A surface that mixes acidic and basic side chains with exposed backbone and a few greasy patches poses an awkward chemical problem: a binder must cover the nonpolar parts without stranding polar groups away from water. The site here, on the bacilliredoxin Acid345_1880 from Koribacter versatilis, was such a surface. All structures were computed, and every gain or loss is a prediction from a modeled interface, not a measurement.

The target sequence: MYPEIMLVPMREELTRIGIEETRTADAVDDAVRGTEGTLMVVVNSVCGCAAGKMRPGIRRAFDHATKPARSITVFAGQDGEATDRARGYFTGYPPSSPSIGFLREGQLVHMIQRSDIETRTADQIEALLTQAFDQYCGATAGAKS

The starting antibody Fv: VH: QVQLQESGPGLVKPSETLSLTCTVSGFSVSDYPWHWVRQAPGKGLEWLGVILVDGITRYNTPFTSRLTISVDTSKNQFSLKLSSVTAADTAVYYCARQKFGGLAHWGQGTLVTVSS VL: EIVLTQSPDFQSVTPKEKVTITCRASQSVKSILHWYQQKPDQSPKLLIKHHDKLESGIPSRFSGSGSGTDFTLTINSLEAEDAATYYCQQGYGTSFTFGQGTKLEIK

Computed backbone of the complex, before any changes:
């Protein structure tokens, strides 16, 4: 467990751009069940690749015209119940942090793991995310097979 | 309305390959993870494996060398192949769809008997 | 490999009694544990997901509790239609496993 004052800026990097923080398992479930369209779930962490790569990449990607219908975040290493529940929706993937999952109708449709994040720059993470936004979050996403 | 329908031969000879298909209606097979589960007569449920949206498969450990799960998007189907079967593979085979964590939609099941 | 062990294997029960079934995991599955009911010659039916979330359409006499390695399914005031086999199932990580089942019969 970390002192909460240490985490506030890391949480705020995401909440300031409209990503909802969820700190309980019930809050995660409510978001998953309550989202029409695609839900992006961000597993935040204190690690350097979250700080230098993932969070800046997300921030840049949110300038894109196409975005998820809703986005939430859980904080690994601090908000354990919420993090464990979010990972429970990441069917078939082991726990990793940082990470980003995309859910549609409560099902994982796209996963970006730590190994995808730690090998890339923030600009490359932005590109991954805007590509995922176009593929999974547009008006025609899931409209046909 | 979501429906899952298992189909395939009800009888397979020992040492051959058991092959089953699950036909999906109501959803695109390419958009969701799909599970196979079996139940030997008088026994409990046994998870076999899942195929994920990205095409990655996860198999229960005893089956890793014999089991293949695949998707056919043109027919909206996913399938199971289990090689080198024995009498121990006689079971009712179910396909299932995961929804909000649980296996909420199940086919009716199909009995496959392994016998000479 | 995560092994789920249910208790009891079998229980003969009287209508209107409270029934408790346990599921123990060999290692923590966090809260990612689900319960199913299966009646003879039928497909399994999801009852409870994520240890305590009742599935839509399931009677409120069913409830679940627990976390980590120890989980419980409770049937408050058993009804005759609840005679069935009950399974727990975990889905945390890369594998899925079922418990061996608990059969409930009416006395």
């Amino acid at each position: 467990m970390y002192p909460e004052i240490m985490l506030v800026p890391m949480r705020e990097e995401l909440t300031r751009i409209g990503i909802e923080e969820t700190r309980t398992a019930d809050a995660v479930d409510d978001a998953v069940r309550g989202t029409e369209g695609t839900l992006m779930v961000v597993v935040n962490s204190v690690c350097g690749c979250a700080a230098g790569k993932m969070r800046p990449g997300i921030r840049r990607a949110f300038d894109h015209a196409t975005k998820p219908a809703r986005s939430i975040t859980v904080f690994a290493g601090q908000d354990g119940e919420a993090t464990d529940r979010a990972r429970g929706y990441f069917t078939g993937y082991p726990p990793s942090s940082p990470s980003i999952g995309f859910l549609r109708e409560g099902q994982l449709v796209h996963m970006i793991q730590r190994s995808d994040i730690e090998t890339r720059t923030a600009d490359q993470i932005e590109a991954l995310l805007t590509q995922a936004f176009d593929q999974y979050c547009g008006a025609t996403a899931g409209a046909k097979s | 309305q979501v429906q899952l329908q298992e189909s395939g031969p009800g009888l397979v000879k020992p040492s051959e390959t058991l092959s089953l298909t699950c036909t999906v209606s109501g959803f695109s097979v390419s958009d969701y993870p799909w599970h196979w589960v079996r139940q030997a007569p008088g026994k409990g449920l046994e998870w076999l494996g899942v195929i994920l949206v990205d095409g990655i498969t996860r198999y229960n450990t005893p089956f890793t060398s014999r089991l293949t799960i695949s998707v056919d998007t043109s027919k909206n189907q996913f399938s199971l192949k289990l090689s080198s079967v024995t009498a121990a593979d006689t079971a009712v085979y179910y396909c299932a769809r995961q929804k909000f964590g649980g296996l909420a939609h199940w086919g009716q099941g199909t009995l496959v008997t392994v016998s000479s | 490999e995560i092994v789920l062990t249910q208790s009891p294997d079998f229980q003969s029960v009287t209508p209107k009694e409270k029934v408790t079934i346990t599921c123990r995991a060999s290692q923590s599955v966090k809260s990612i544990l689900h319960w199913y009911q299966q009646k003879p010659d039928q497909s399994p039916k999801l009852l409870i997901k994520h240890h305590d979330k009742l599935e839509s359409g399931i009677p409120s006499r069913f409830s679940g509790s627990g976390s980590g390695t120890d989980f419980t399914l409770t049937i408050n005031s058993l009804e005759a239609e609840d005679a069935a086999t009950y399974y727990c199932q975990q889905g945390y990580g890369t594998s899925f496993t079922f418990g061996q089942g608990t059969k409930l019969e009416i006395k």

HC and LC mark the antibody's heavy and light chains, each numbered sequentially; residues without a prefix belong to the target. Each mutant was made from, and compared with, the baseline, meaning the best design so far.

The first mutant, HC p.Val53Met + HC p.Ile56Leu + LC p.Thr94Gly, gave a large predicted loss. HC Met53 kept the contact with Val109, and HC Leu56 settled more closely against Tyr93. However, LC Thr94 had rested on Gly92, Tyr93 and Pro94, which glycine only grazed. Losing that cover may have been costly, although the three edits were not separated.

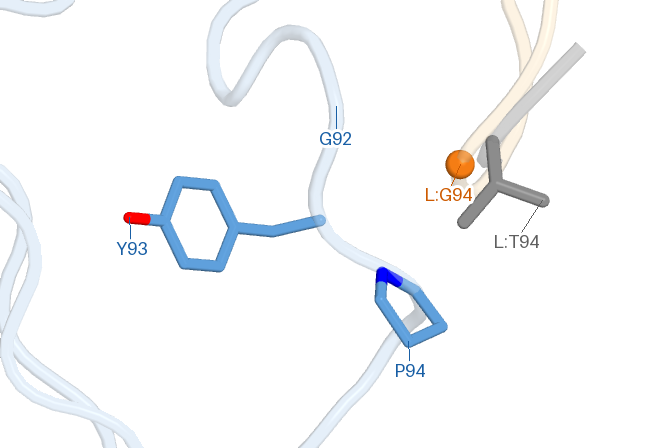
LC p.Thr94Gly beside Gly92, Tyr93 and Pro94, with the old side chain in gray, the new in orange and target residues in blue. In every panel, a dashed line is a polar contact in that particular model; the discussion ignores those that don't recur across predictions.

HC p.Lys99Tyr + HC p.Phe100Tyr brought a predicted gain and became the baseline. In CDR-H3, HC Tyr100 lay against Val32, Arg33, Glu105 and Gly106, as phenylalanine had, while HC Tyr99 only brushed Glu105 and Gln107. Tyrosine keeps the ring and adds a hydroxyl, which might suit such partly charged surroundings, but no new bond explained the gain.

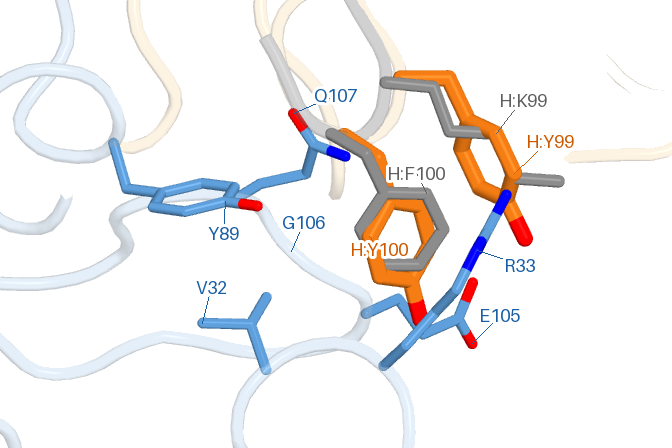
HC p.Lys99Tyr + HC p.Phe100Tyr with Val32, Arg33, Glu105 and Gln107.

With HC p.Tyr32His + LC p.Ser31Thr + LC p.Ile32Asn, the prediction was essentially unchanged, and the baseline stayed. HC His32 lost tyrosine's hydrogen bond to Glu105, and LC Asn32 gave up isoleucine's packing against Arg85 and Gly88. LC Thr31 preserved a hydrogen bond to Arg85. New contacts elsewhere, including a salt bridge from HC Asp31 to Lys144, may have compensated.

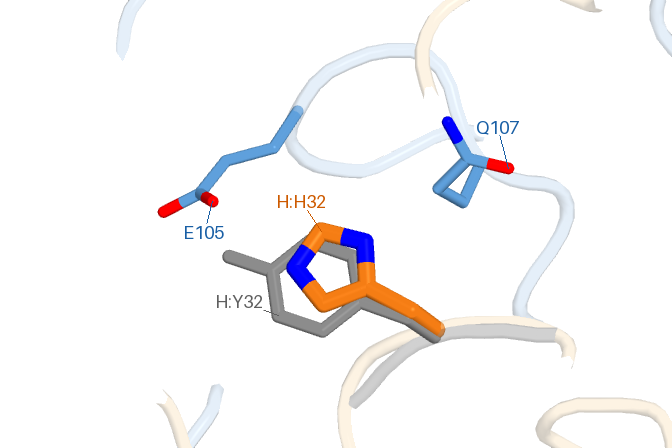
HC p.Tyr32His near Glu105 and Gln107.

HC p.Gln98Leu + LC p.Lys30Arg + LC p.Ile32Asn produced a slight predicted gain and was carried forward. HC Leu98 surrendered glutamine's hydrogen bond to Thr91 but still pressed against it, and its backbone bonded to Gln107. LC Arg30 formed a salt bridge with Asp84, where lysine had only packed, while LC Asn32 again made little contact. The charge pair plausibly helped, though no edit was isolated.

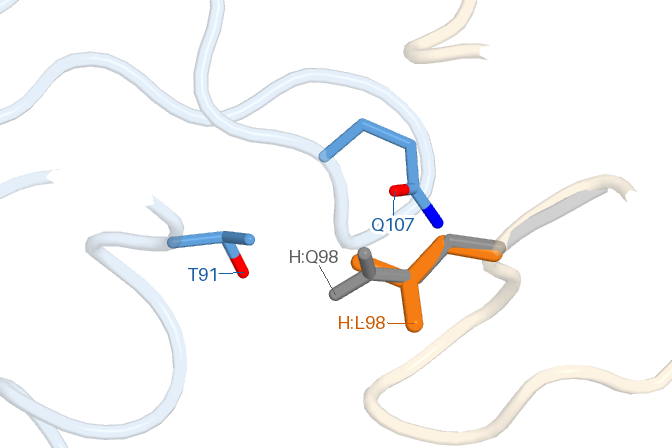
HC p.Gln98Leu with Thr91 and Gln107.

HC p.Tyr100Asp + LC p.Lys49Gln + LC p.His51Gln led to a large predicted loss. The antibody could not be placed reliably, so its new contacts were unknown. LC Lys49 had sat near the like-charged Arg33, and LC His51 had scarcely reached Arg85. Replacing the well-packed HC Tyr100 ring with a small acid seemed the likelier cause.

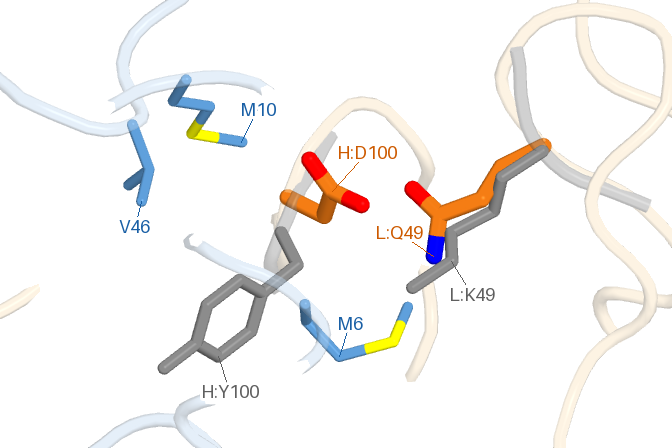
HC p.Tyr100Asp + LC p.Lys49Gln with Met6, Met10 and Val46, the old binder superimposed on the new pose.

For HC p.Tyr99Leu + LC p.His51Asp, the result was a predicted loss. HC Leu99 made closer contact with Glu105 than tyrosine had. LC Asp51, despite a charge complementary to Arg85, found no stable partner on the target, and the hydrogen bond from LC Ser31 to that arginine disappeared. Disturbance around Arg85 was one possible explanation.

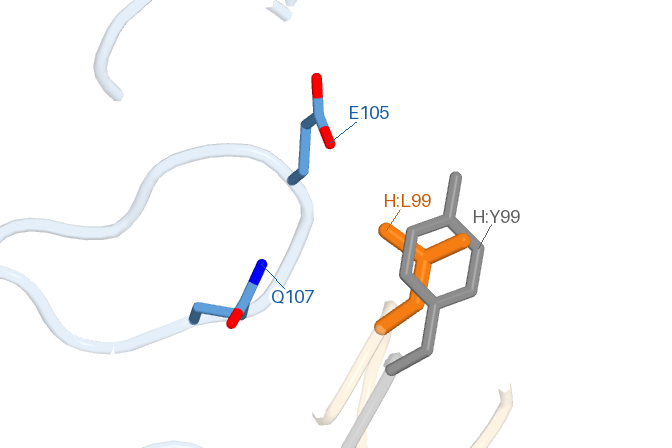
HC p.Tyr99Leu beside Glu105 and Gln107.

HC p.Tyr100Phe + LC p.Arg30Lys + LC p.Phe96Trp came out as a slight predicted loss. HC Phe100 kept the same neighbors, LC Lys30 retained the salt bridge to Asp84, and LC Trp96 still leaned on Thr91. These conservative swaps preserved the main contacts, which left the small decline unexplained.

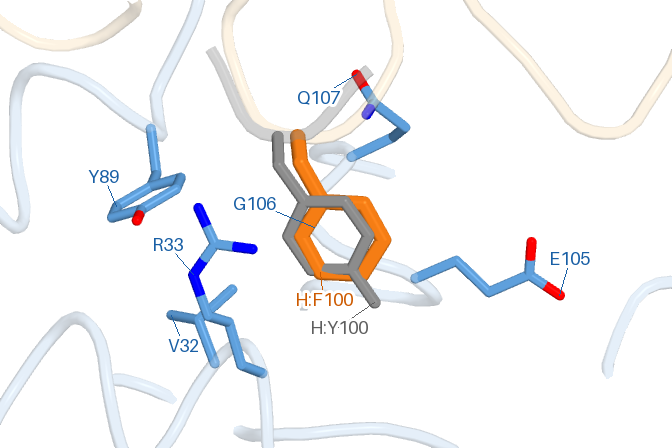
HC p.Tyr100Phe among Val32, Arg33, Tyr89 and Glu105.

Combining HC p.Ile56Trp + HC p.Tyr100Gln + LC p.Phe96His caused a large predicted loss, with no trustworthy model of the complex. The mutant removed the HC Tyr100 ring, put a more polar ring where LC Phe96 had met Thr91, and added bulk near Tyr93. Any of these could have spoiled the fit.

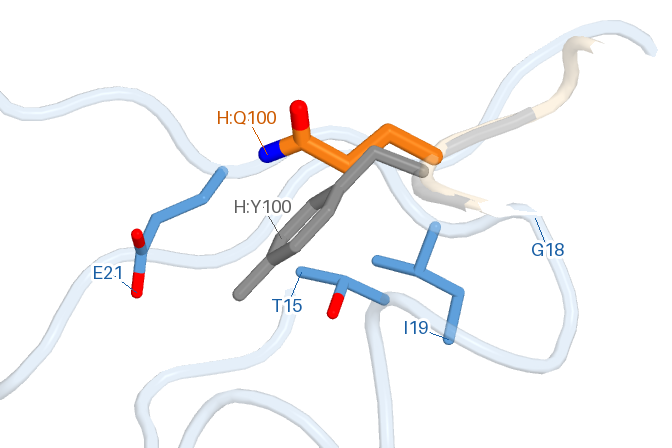
HC p.Tyr100Gln with Thr15, Gly18, Ile19 and Glu21, the old binder overlaid on the new pose.

HC p.Val53Gln + LC p.His50Glu + LC p.Tyr92Asp also gave a large predicted loss, and its binding geometry was uncertain. In the baseline, HC Val53 had covered Val109, LC His50 had lain against Arg85 and Tyr89, and LC Tyr92 had spanned Arg87, Gly88 and Pro95. Acids can look attractive near arginines, but they are costly to take out of water and may have been poor substitutes for ring packing.

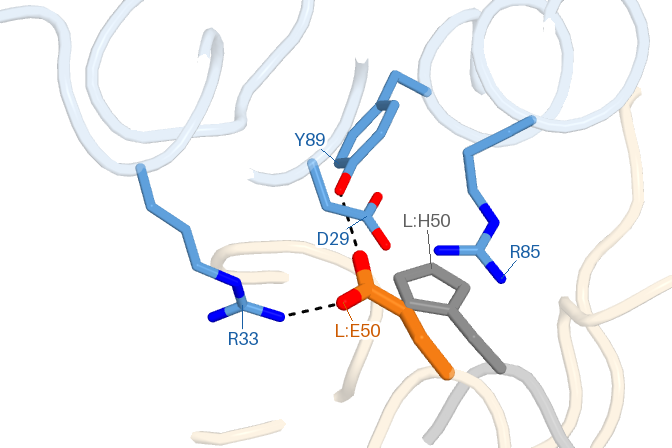
LC p.His50Glu with Asp29, Arg33, Arg85 and Tyr89.

For HC p.Tyr100His + LC p.Tyr92His + LC p.Gly93Leu, the predicted loss was large, and no dependable arrangement emerged. Both tyrosines became smaller, more polar rings. LC Gly93 had shared a backbone hydrogen bond with Gly92, a close approach that a leucine side chain might have obstructed.

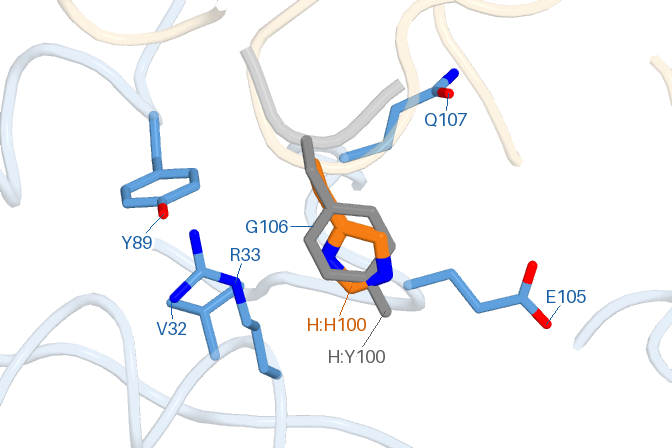
HC p.Tyr100His among Val32, Arg33, Tyr89 and Glu105.

HC p.Tyr32His + HC p.Asp54Asn left the prediction about level and was not kept. HC His32 touched Gln107 more lightly than tyrosine had, while HC Asn54 maintained aspartate's hydrogen bond to Tyr93. That bond apparently did not need a negative charge, although new contacts with Ser145 could have masked a cost.

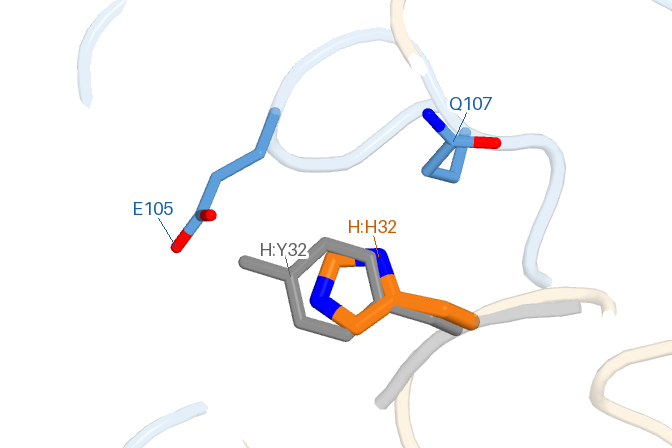
HC p.Tyr32His beside Glu105 and Gln107.

HC p.Pro33Asp + HC p.Val53Ile + LC p.Ser31Thr delivered a predicted gain and became the baseline. HC Ile53 stayed on Val109 with a larger nonpolar side chain. HC Asp33 lost proline's contact with Gln107, and LC Thr31 lost serine's hydrogen bond to Arg85. Elsewhere, HC Tyr99 gained a hydrogen bond to Glu105, and HC Tyr100 reached Tyr89 as LC His50 shifted from Tyr89 to Gly88. The benefit may therefore have come partly from the interface resettling.

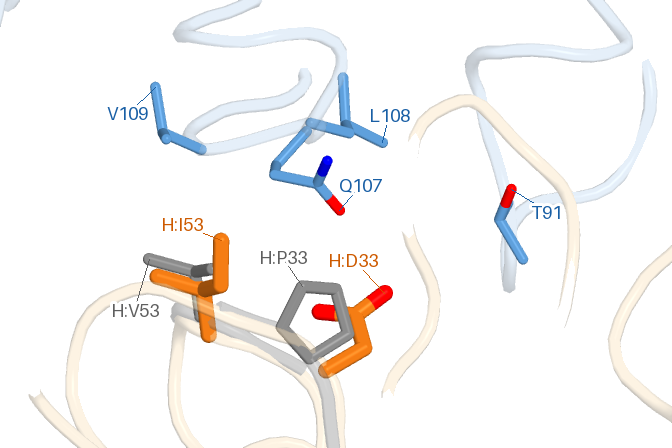
HC p.Pro33Asp + HC p.Val53Ile with Thr91, Gln107, Leu108 and Val109.

With HC p.Asp31Glu + HC p.Arg58Ile + HC p.Tyr100His came a large predicted loss and an unresolved interface. HC Asp31 had been peripheral, but HC Arg58 had donated a hydrogen bond to the Gly92 backbone, which an isoleucine side chain cannot do. Histidine again replaced HC Tyr100, so there were at least two plausible causes.

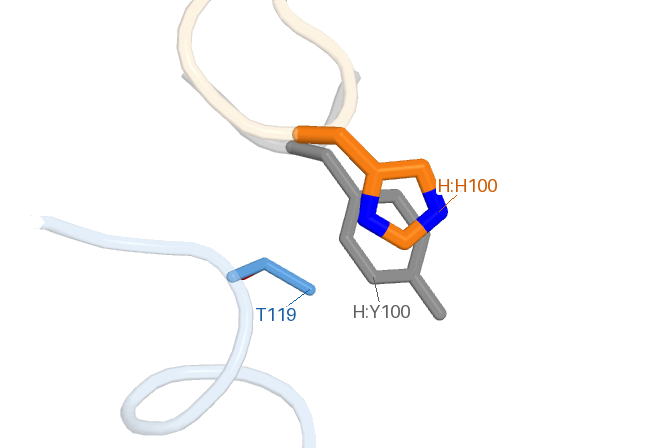
HC p.Tyr100His with Thr119, the old binder superimposed on the new pose.

HC p.Tyr100Val + LC p.Gly93Met resulted in a large predicted loss, with no reliable placement on the target. Valine is hydrophobic but was probably too short to cover what tyrosine had. Methionine also added bulk where LC Gly93 had skimmed Gly92, Tyr93 and Pro94.

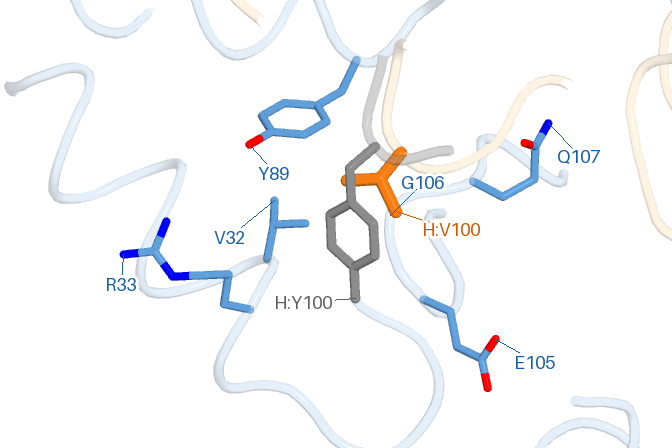
HC p.Tyr100Val among Val32, Arg33, Tyr89 and Glu105.

The best design overall carried HC p.Pro33Asp + HC p.Val53Ile + HC p.Gln98Leu + HC p.Lys99Tyr + HC p.Phe100Tyr + LC p.Lys30Arg + LC p.Ser31Thr + LC p.Ile32Asn. It showed a large predicted gain over the start, with a confidently modeled interface.

Its sequence: VH: QVQLQESGPGLVKPSETLSLTCTVSGFSVSDYDWHWVRQAPGKGLEWLGVILIDGITRYNTPFTSRLTISVDTSKNQFSLKLSSVTAADTAVYYCARLYYGGLAHWGQGTLVTVSS VL: EIVLTQSPDFQSVTPKEKVTITCRASQSVRTNLHWYQQKPDQSPKLLIKHHDKLESGIPSRFSGSGSGTDFTLTINSLEAEDAATYYCQQGYGTSFTFGQGTKLEIK

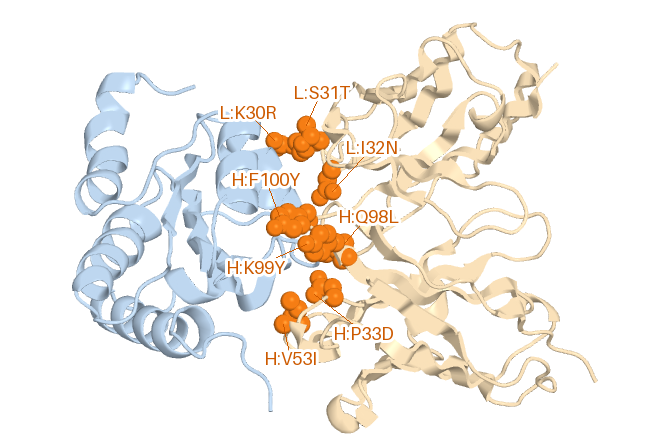
The whole final complex, with the target in pale blue, the binder in pale orange and side chains that differ from the start as orange spheres.

The predictions favored a large aromatic ring, tyrosine or phenylalanine, at HC 100, against Val32, Arg33, Glu105 and Gly106. They also favored designs with nonpolar packing from HC Ile53 on Val109, HC Leu98 and LC Phe96 on Thr91, and LC Tyr92 on Pro95. Polar partners completed the modeled interface: HC Tyr32 and HC Tyr99 bonded to Glu105, HC Asp54 to Tyr93 and HC Arg58 to Gly92, while LC Arg30, LC Asp52 and LC Lys53 paired with Asp84, Arg85 and Asp29, respectively.

The predictions disfavored mutants with smaller side chains at HC 100, acids replacing the rings at LC 50 and LC 92, bulk at LC 93, or glycine at LC 94. Because those edits always came with others, each is a warning rather than an isolated cause.